Biochemist: The target is a DUF6894 domain-containing protein from Bradyrhizobium.

Target sequence: MPRYFFHISDSSSLDDAGTELPDIAAARAEAVQMSGQIIKQGSMGNLWKDIPWEMKVTDGPLPHGRTLFVLRFTALQSEPPS

Starting antibody Fv: VH: QVQLQESGPGLVKPSETLSLTCTVSGGSIKINQPIGGWIRQPPGKGLEWIGSIFGGDNTYYNPSLKSRVTISVDTSKNQFSLKMNSMTAADTAVYYCARERIHPIPGSLNTFTLYLAYWGQGTLVTVSS VL: QSALTQPPSVSGAPGQRVAISCTGSSANVGAGYIIHWYQQLPRTAPKLLIYGASRRASGVPDRFSGSQSGTSASLVITGLQPEDEADYFCQSYVISSGLSVFGTGTKVTVL

Here is the predicted structure of the unmutated complex.
Amino acid sequence: MPRYFFHISDSSSLDDAGTELPDIAAARAEAVQMSGQIIKQGSMGNLWKDIPWEMKVTDGPLPHGRTLFVLRFTALQSEPPS
Amino acid sequence: QVQLQESGPGLVKPSETLSLTCTVSGGSIKINQPIGGWIRQPPGKGLEWIGSIFGGDNTYYNPSLKSRVTISVDTSKNQFSLKMNSMTAADTAVYYCARERIHPIPGSLNTFTLYLAYWGQGTLVTVSS
Amino acid sequence: QSALTQPPSVSGAPGQRVAISCTGSSANVGAGYIIHWYQQLPRTAPKLLIYGASRRASGVPDRFSGSQSGTSASLVITGLQPEDEADYFCQSYVISSGLSVFGTGTKVTVL
């Protein structure tokens, strides 16, 4: 099975081990579920302060692995009425 | 490589507040990811997790200590900190800071775990009148 | 809240195999909860030994191995060396509460 590496935002959260998954569709599903649980565990207030959440998935450890996809979460607050 | 260093007073009077700071080097603190936590070890005893900060304002504390512990982060100084109120002789211990890392768990309802990847060298805090 | 249970001590002669158990309840060790292991040499800070049940940290010799089944995990040291004399702690992370729990610790003595 292919091995996928799930990196969070920057180099301090790199995935050196990787995870074997059947295909890229499985890697996308895992990335969505994992990101949701991490964002819930962490501070949702940071999304609302224009600090986007990002997960990069690669086919090998960084810096040499190739980026397969990037999952990015942002939150936008509507302007309050005047 | 990531390195952690505890700083703060080694001696605290009973009923006073302990303040410790963990300075991180070799990596940046980002408030949208796991940051780290504090662990203590009374002399000759085991490890007790005090609490952790996950994101800038999302903190988790050992229930037995929760009423008197605050953990915070200062990203501009690349530091996270511990405050513990109402210190007693029972709080005499070596205090460690540690940096957490995510490990994915594919196919599980719990899709990740956290482990303490990097540890400071520890600082002895003695509570004495 | 209960800690993870470890034997207080284990011992072996150099070259022998020792095993350390780490046992908990379904609340802190069970389906979906993964155990990590830390080595604490005398008068030093703990350091990561095994993470994700079975993955060795960088620089850890292959004589250290971890495994997990159900509510029980095991750290095995084969080819026991004098420098392996240390305290060993297991740890789990409970995602639903955000809490970390350490084991009671095991002293390994090399005879």

Structural biologist: All structures and binding effects here are computed predictions, and none has been measured.

Biochemist: Numbering each chain sequentially, with H: for heavy, L: for light and no prefix for the target, what do H:F112->D and L:Y93->W do?

Structural biologist: They are predicted to weaken binding sharply. H:F112, in CDR-H3, lies against helical residues Q37, I38 and Q41, while L:Y93, in CDR-L3, hydrogen-bonds to Q41. The mutant has no reliable pose. Burying a charge or crowding Q41 could be responsible.

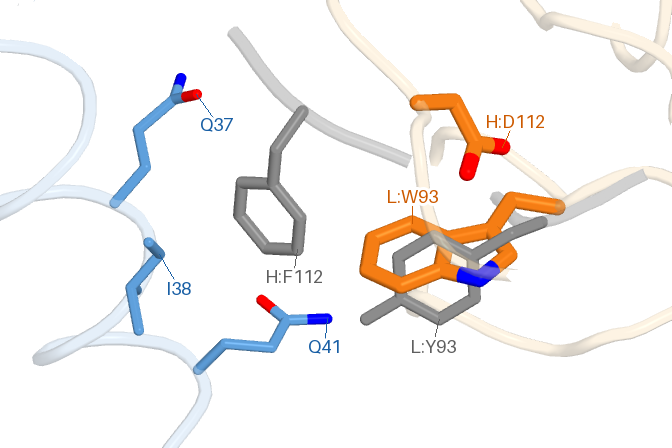
H:F112->D and L:Y93->W overlaid on the parent pose near Q37, I38 and Q41, with old side chains gray, new ones orange and target residues blue. Dashes in these pictures mark polar contacts in a single prediction; the description keeps to bonds found in a majority of the models.

Biochemist: What about H:P106->E with L:G98->N?

Structural biologist: Again, binding is predicted to weaken greatly, with no dependable pose. H:P106 in CDR-H3 rests on T19, and L:G98 in CDR-L3 grazes Q41. Glutamate may be repelled by nearby E20 and E30, or the light-chain loop may need glycine's flexibility.

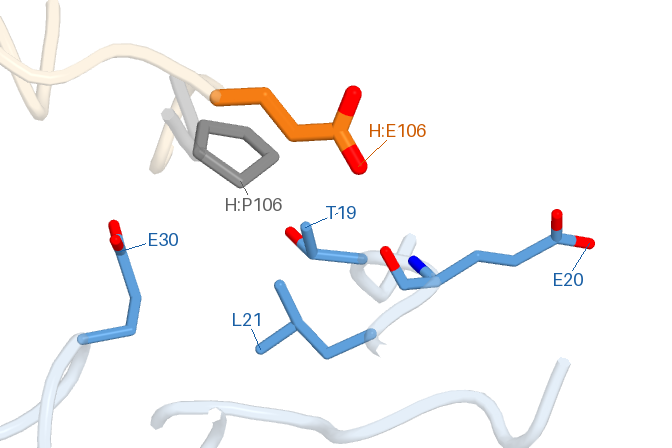
H:P106->E beside T19, E20, L21 and E30.

Biochemist: And H:P104->D with L:G98->R?

Structural biologist: This pair is predicted to weaken binding severely and cannot be placed confidently. H:P104, in CDR-H3, sits on M34, a nonpolar neighbor that probably suits aspartate poorly. But L:G98 is replaced here too, so the cause stays open.

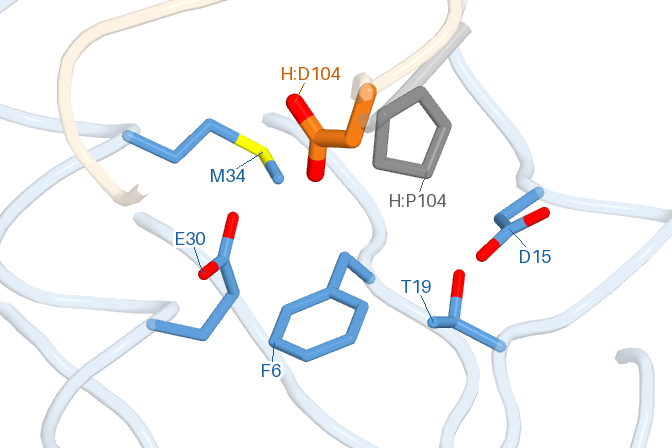
H:P104->D overlaid on the parent pose near F6, D15, T19, E30 and M34.

Biochemist: How do H:L109->D and L:Y51->H fare?

Structural biologist: Predicted binding is essentially unchanged. H:L109 in CDR-H3 hydrogen-bonds to Q37 through its backbone, which aspartate does equally well. The framework change merely removes a glancing contact with A17. The parent sequence stays.

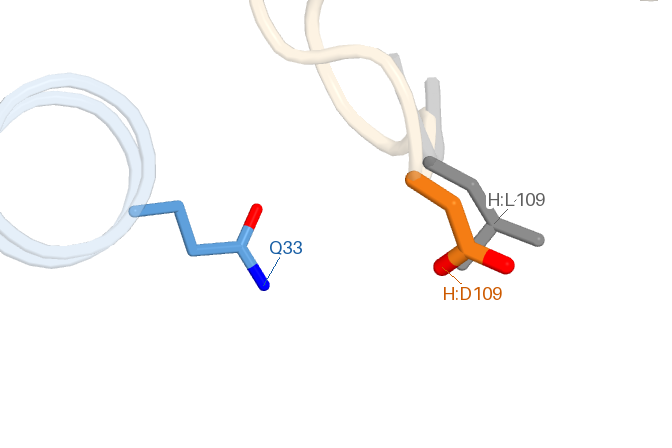
H:L109->D near Q33.

Biochemist: Take H:N32->M with H:L109->H.

Structural biologist: They are predicted to leave binding about the same. In CDR-H1, H:N32 touches I51 and hydrogen-bonds to the P52 backbone. Methionine instead lies against N46, L47 and W53, bonding to W53 through its backbone, apparently an even trade. H:H109 retains the Q37 bond. Neither is kept.

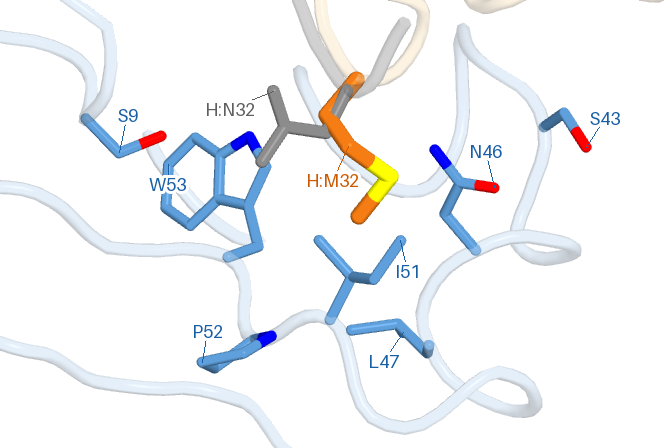
H:N32->M among S9, S43, N46, L47, I51, P52 and W53.

Biochemist: What follows from H:I102->L and H:P106->W?

Structural biologist: The mutant is predicted to weaken binding. H:I102 in CDR-H3 touches I8 and I38; leucine loses I8 but bonds to S13 through its backbone. Tryptophan leaves T19 for F6, E30 and M34, while H:L109 loses its Q37 bond. The added bulk may unsettle the loop's hold on the helix.

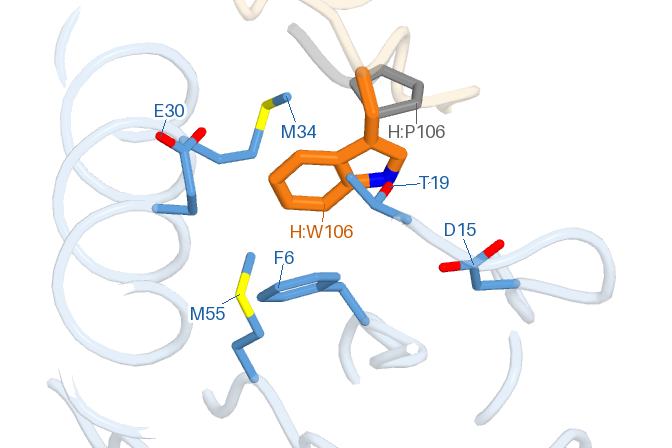
H:P106->W near F6, D15, T19, E30, M34 and M55, with the parent overlaid on the new pose.

Biochemist: And H:N110->Y with L:R55->K?

Structural biologist: Binding is predicted to weaken. H:N110 in CDR-H3 brushes Q37, whereas tyrosine finds no lasting contact. L:R55, in CDR-L2, touches A17 and hydrogen-bonds to the G18 backbone, despite the like charge of R3 nearby. Lysine swaps these for a salt bridge with D16, which may not offset them or the packing lost in CDR-H1 and CDR-H2.

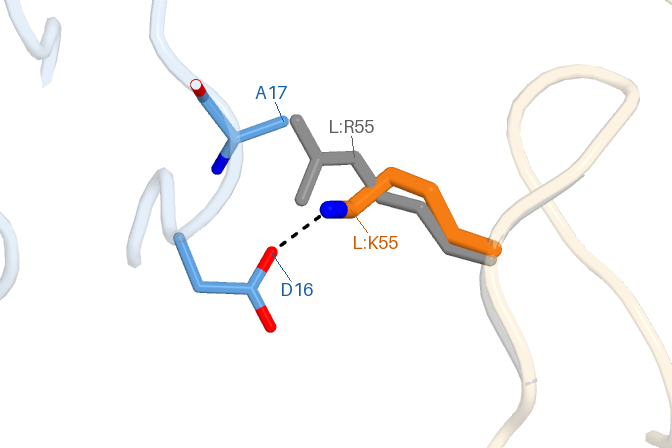
L:R55->K near D16 and A17, with the parent overlaid on the new pose.

Biochemist: What do H:R101->H and H:P106->Q do?

Structural biologist: Little difference in binding is predicted, so the parent sequence stands. Histidine preserves the CDR-H3 arginine's hydrogen bond to the S12 backbone, and glutamine touches L21 instead of T19. Proline therefore seems dispensable at H:106.

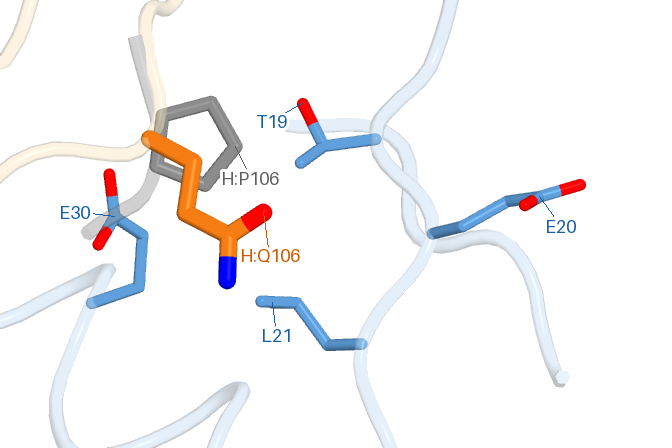
H:P106->Q beside T19, E20, L21 and E30.

Biochemist: How about H:N32->H with H:Q33->G?

Structural biologist: These CDR-H1 changes are predicted to strengthen binding, and the mutant becomes the parent sequence. Histidine leaves I51 and P52 to pack against S9 and W53, with its backbone bonding to S43 and W53. Glycine gives up glutamine's bond to S13, but may make room for the loop to settle. H:R101 also gains a salt bridge with D16. Neither change can be credited alone.

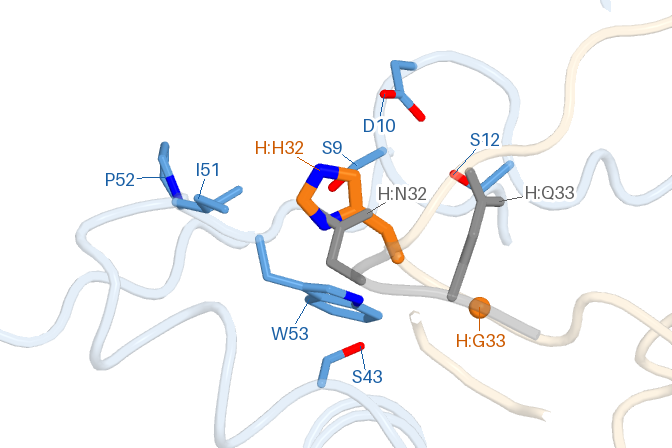
H:N32->H and H:Q33->G among S9, D10, S12, S43, I51, P52 and W53.

Biochemist: From there, what about H:F54->Y and L:R55->W?

Structural biologist: They are predicted to weaken binding, and the pose shifts. In CDR-H2, H:F54 covers I38, Q41 and G42, whereas tyrosine reaches only S43. Tryptophan still touches A17 but lacks arginine's hydrogen bond to its backbone. H:H32 also loses its W53 bond, so the shift itself may be costly.

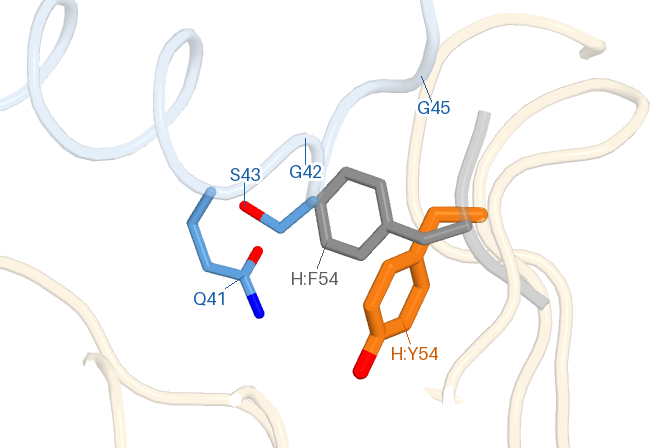
H:F54->Y near Q41, G42, S43 and G45, with the parent overlaid on the new pose.

Biochemist: And H:F54->W with H:G56->S?

Structural biologist: This combination is predicted to strengthen binding, and both changes are carried forward. Tryptophan stays against Q41 and G42. H:G56, also in CDR-H2, has no stable contact, but serine hydrogen-bonds to the backbones of G42, S43 and N46, and to the N46 side chain. A small hydroxyl plausibly suits these exposed polar groups, though tryptophan may contribute too.

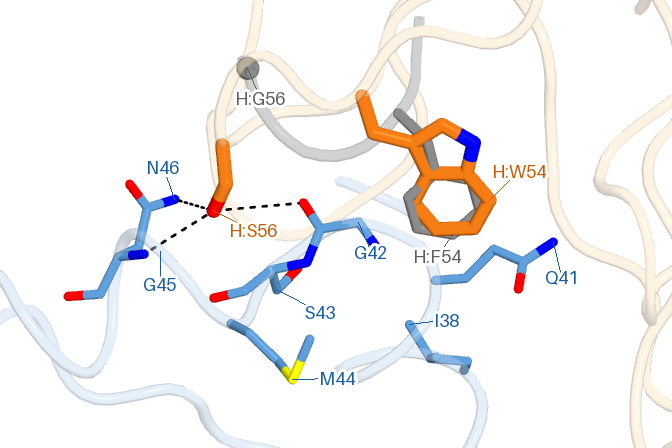
H:G56->S and H:F54->W beside I38, Q41, G42, S43, M44, G45 and N46.

Biochemist: What happens with H:S56->I and H:T111->G?

Structural biologist: Weaker binding is predicted. Isoleucine has no hydroxyl and loses serine's contacts. H:T111, in CDR-H3, fits against Q33, M34 and Q37 and hydrogen-bonds to Q37, while glycine only skims that helix. Both losses could matter.

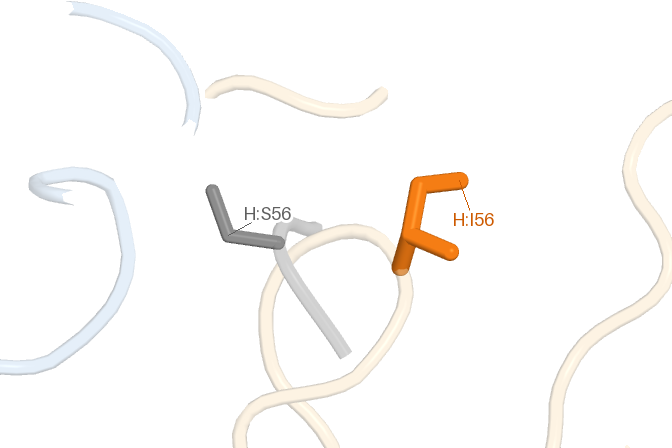
H:S56->I with the parent overlaid on the new pose and no target residue close enough to draw.

Biochemist: And H:G33->A with H:L109->M?

Structural biologist: The pair is predicted to weaken binding. Alanine loses glycine's backbone bond to S12, and neighboring H:H32 lets go of D10 and its W53 bond. Methionine keeps the backbone bond to Q37 but not the one to Q33. Since H:109 tolerates other residues, I suspect the extra methyl in CDR-H1.

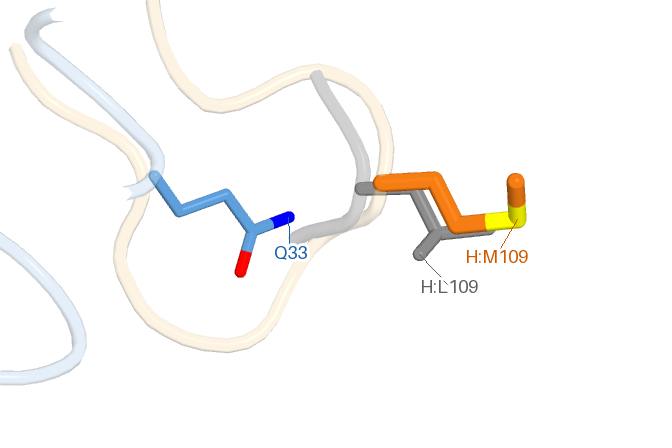
H:L109->M near Q33.

Biochemist: What about H:H32->G and H:Y60->F?

Structural biologist: This mutant is predicted to weaken binding. Glycine keeps the backbone bond to W53 but loses histidine's packing on D10, I51 and W53. In CDR-H2, phenylalanine still touches Q41 but cannot form tyrosine's hydrogen bond to its backbone. Bonds from H:S56 disappear too. Removing the histidine ring may loosen both loops.

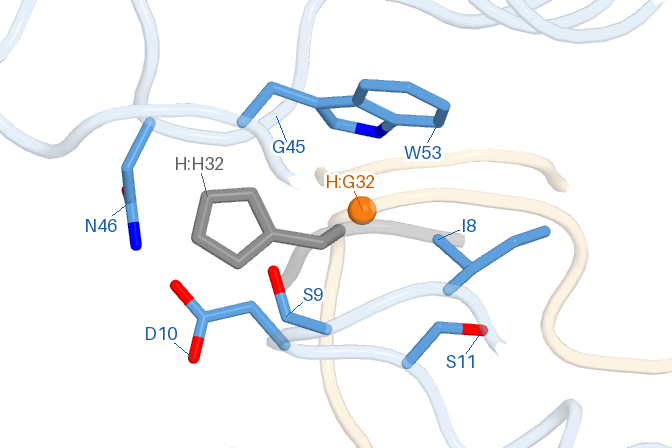
H:H32->G among I8, S9, D10, S11, G45, N46 and W53.

Biochemist: How does H:Y60->F do with H:I102->F?

Structural biologist: Together they are predicted to strengthen binding, giving a new parent sequence. H:F60 only grazes Q41 and S43. Where H:I102 touches S13 and I38, phenylalanine spans I8, M34 and I38 and bonds to S13 through its backbone. H:W54 reaches I8 as well. Better filling of this hydrophobic patch is the likely reason, although the changes are not separated.

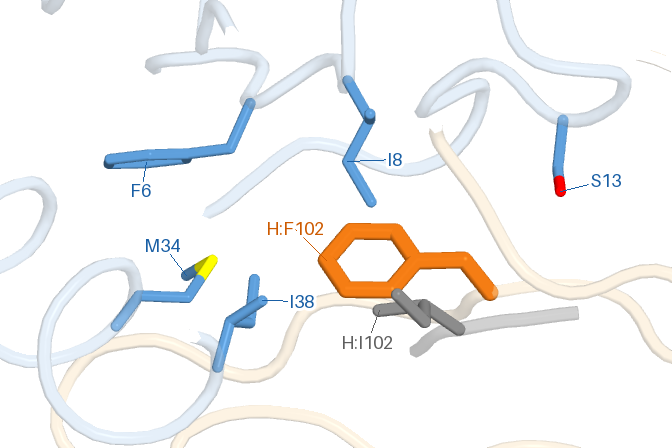
H:I102->F among F6, I8, S13, M34 and I38.

Biochemist: And H:F102->I with H:P104->L?

Structural biologist: They are predicted to weaken binding substantially. Isoleucine keeps I8 and I38 but loses M34. Leucine retains proline's contacts with F6 and M34, exchanging D15 for M55. CDR-H1 also loses contacts with D10, S11 and S12. The smaller side chain at H:102 and the loss of proline's rigidity could both contribute.

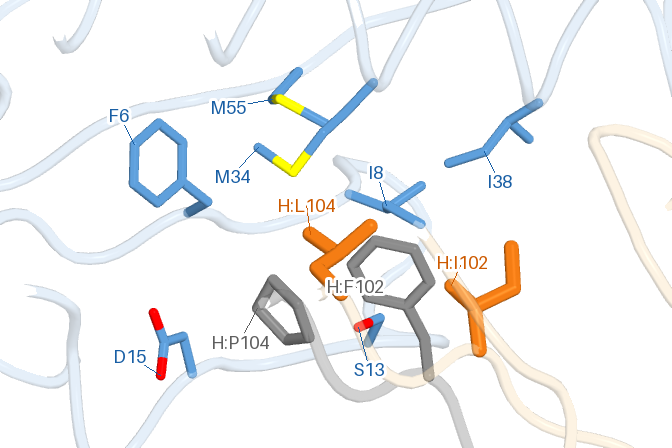
H:F102->I and H:P104->L among F6, I8, S13, D15, M34, I38 and M55.

Biochemist: What do H:H32->F and H:F60->Y give?

Structural biologist: Binding is predicted to weaken markedly. H:F32 leaves D10 for I51 and W53, and tyrosine regains its Q41 backbone bond. Meanwhile H:S28 loses S12, H:K30 loses S11 and H:W54 loses I8. Histidine's polar ring may suit the loop around D10 better, but the contacts hardly explain so large a drop.

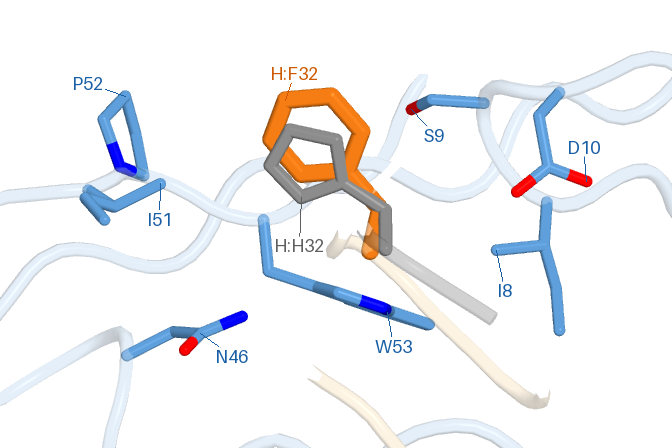
H:H32->F among I8, S9, D10, N46, I51, P52 and W53.

Biochemist: And H:L109->F with L:Y93->K?

Structural biologist: The changes are predicted to weaken binding. Phenylalanine preserves the backbone bond to Q37, but lysine loses tyrosine's bond to Q41. L:I95 loses its Q41 bond too, and CDR-H2 its links to N46 and K49. The light-chain change looks the likelier cause.

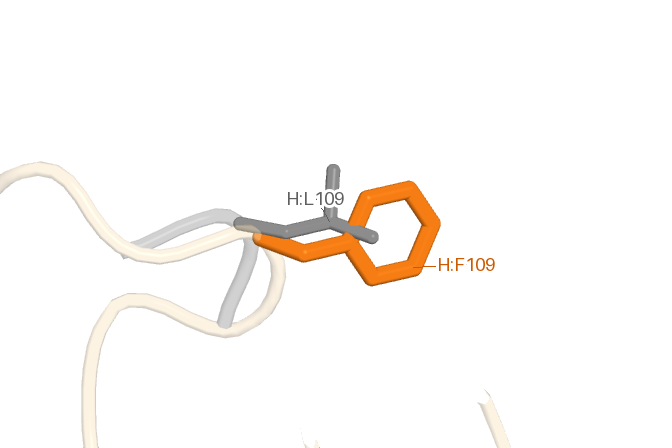
H:L109->F, with no target residue close enough to draw.

Biochemist: Which design comes out best overall?

Structural biologist: The one carrying H:N32->H, H:Q33->G, H:F54->W, H:G56->S, H:Y60->F and H:I102->F. It has a confident pose and is predicted to bind far more strongly than the starting antibody.

Final sequence: VH: QVQLQESGPGLVKPSETLSLTCTVSGGSIKIHGPIGGWIRQPPGKGLEWIGSIWGSDNTFYNPSLKSRVTISVDTSKNQFSLKMNSMTAADTAVYYCARERFHPIPGSLNTFTLYLAYWGQGTLVTVSS VL: QSALTQPPSVSGAPGQRVAISCTGSSANVGAGYIIHWYQQLPRTAPKLLIYGASRRASGVPDRFSGSQSGTSASLVITGLQPEDEADYFCQSYVISSGLSVFGTGTKVTVL

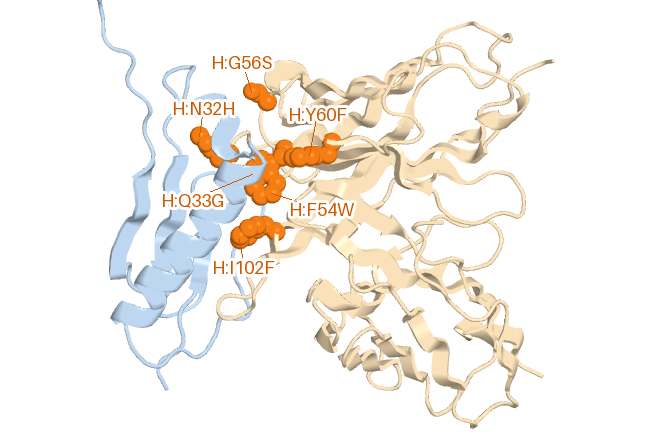
The final complex, with the target pale blue, the binder pale orange and changed side chains as orange spheres.

Biochemist: So what does this target want from a binder?

Structural biologist: The predictions favor nonpolar rings over the patch formed by F6, I8, M34 and I38, supplied by H:F102, H:W54 and H:P104. Along the helix, they favor H:T111 and H:F112 against Q37, with L:Y93 and the L:I95 backbone bonding to Q41. H:109 binds through its backbone and appears permissive.

Around that core, they favor polar partners: H:H32 by D10 and W53, with glycine beside it at H:33, a small hydroxyl at H:56 for N46, and arginine at L:55 by A17. H:K30 and H:D57 add salt bridges to D10 and K49, though neither is varied.

They disfavor acidic residues at H:104, H:106 and H:112, replacing L:G98 or L:Y93, and stripping the side chains from H:32 or H:111. Because every mutant pairs changes, each of these single-position preferences remains an inference.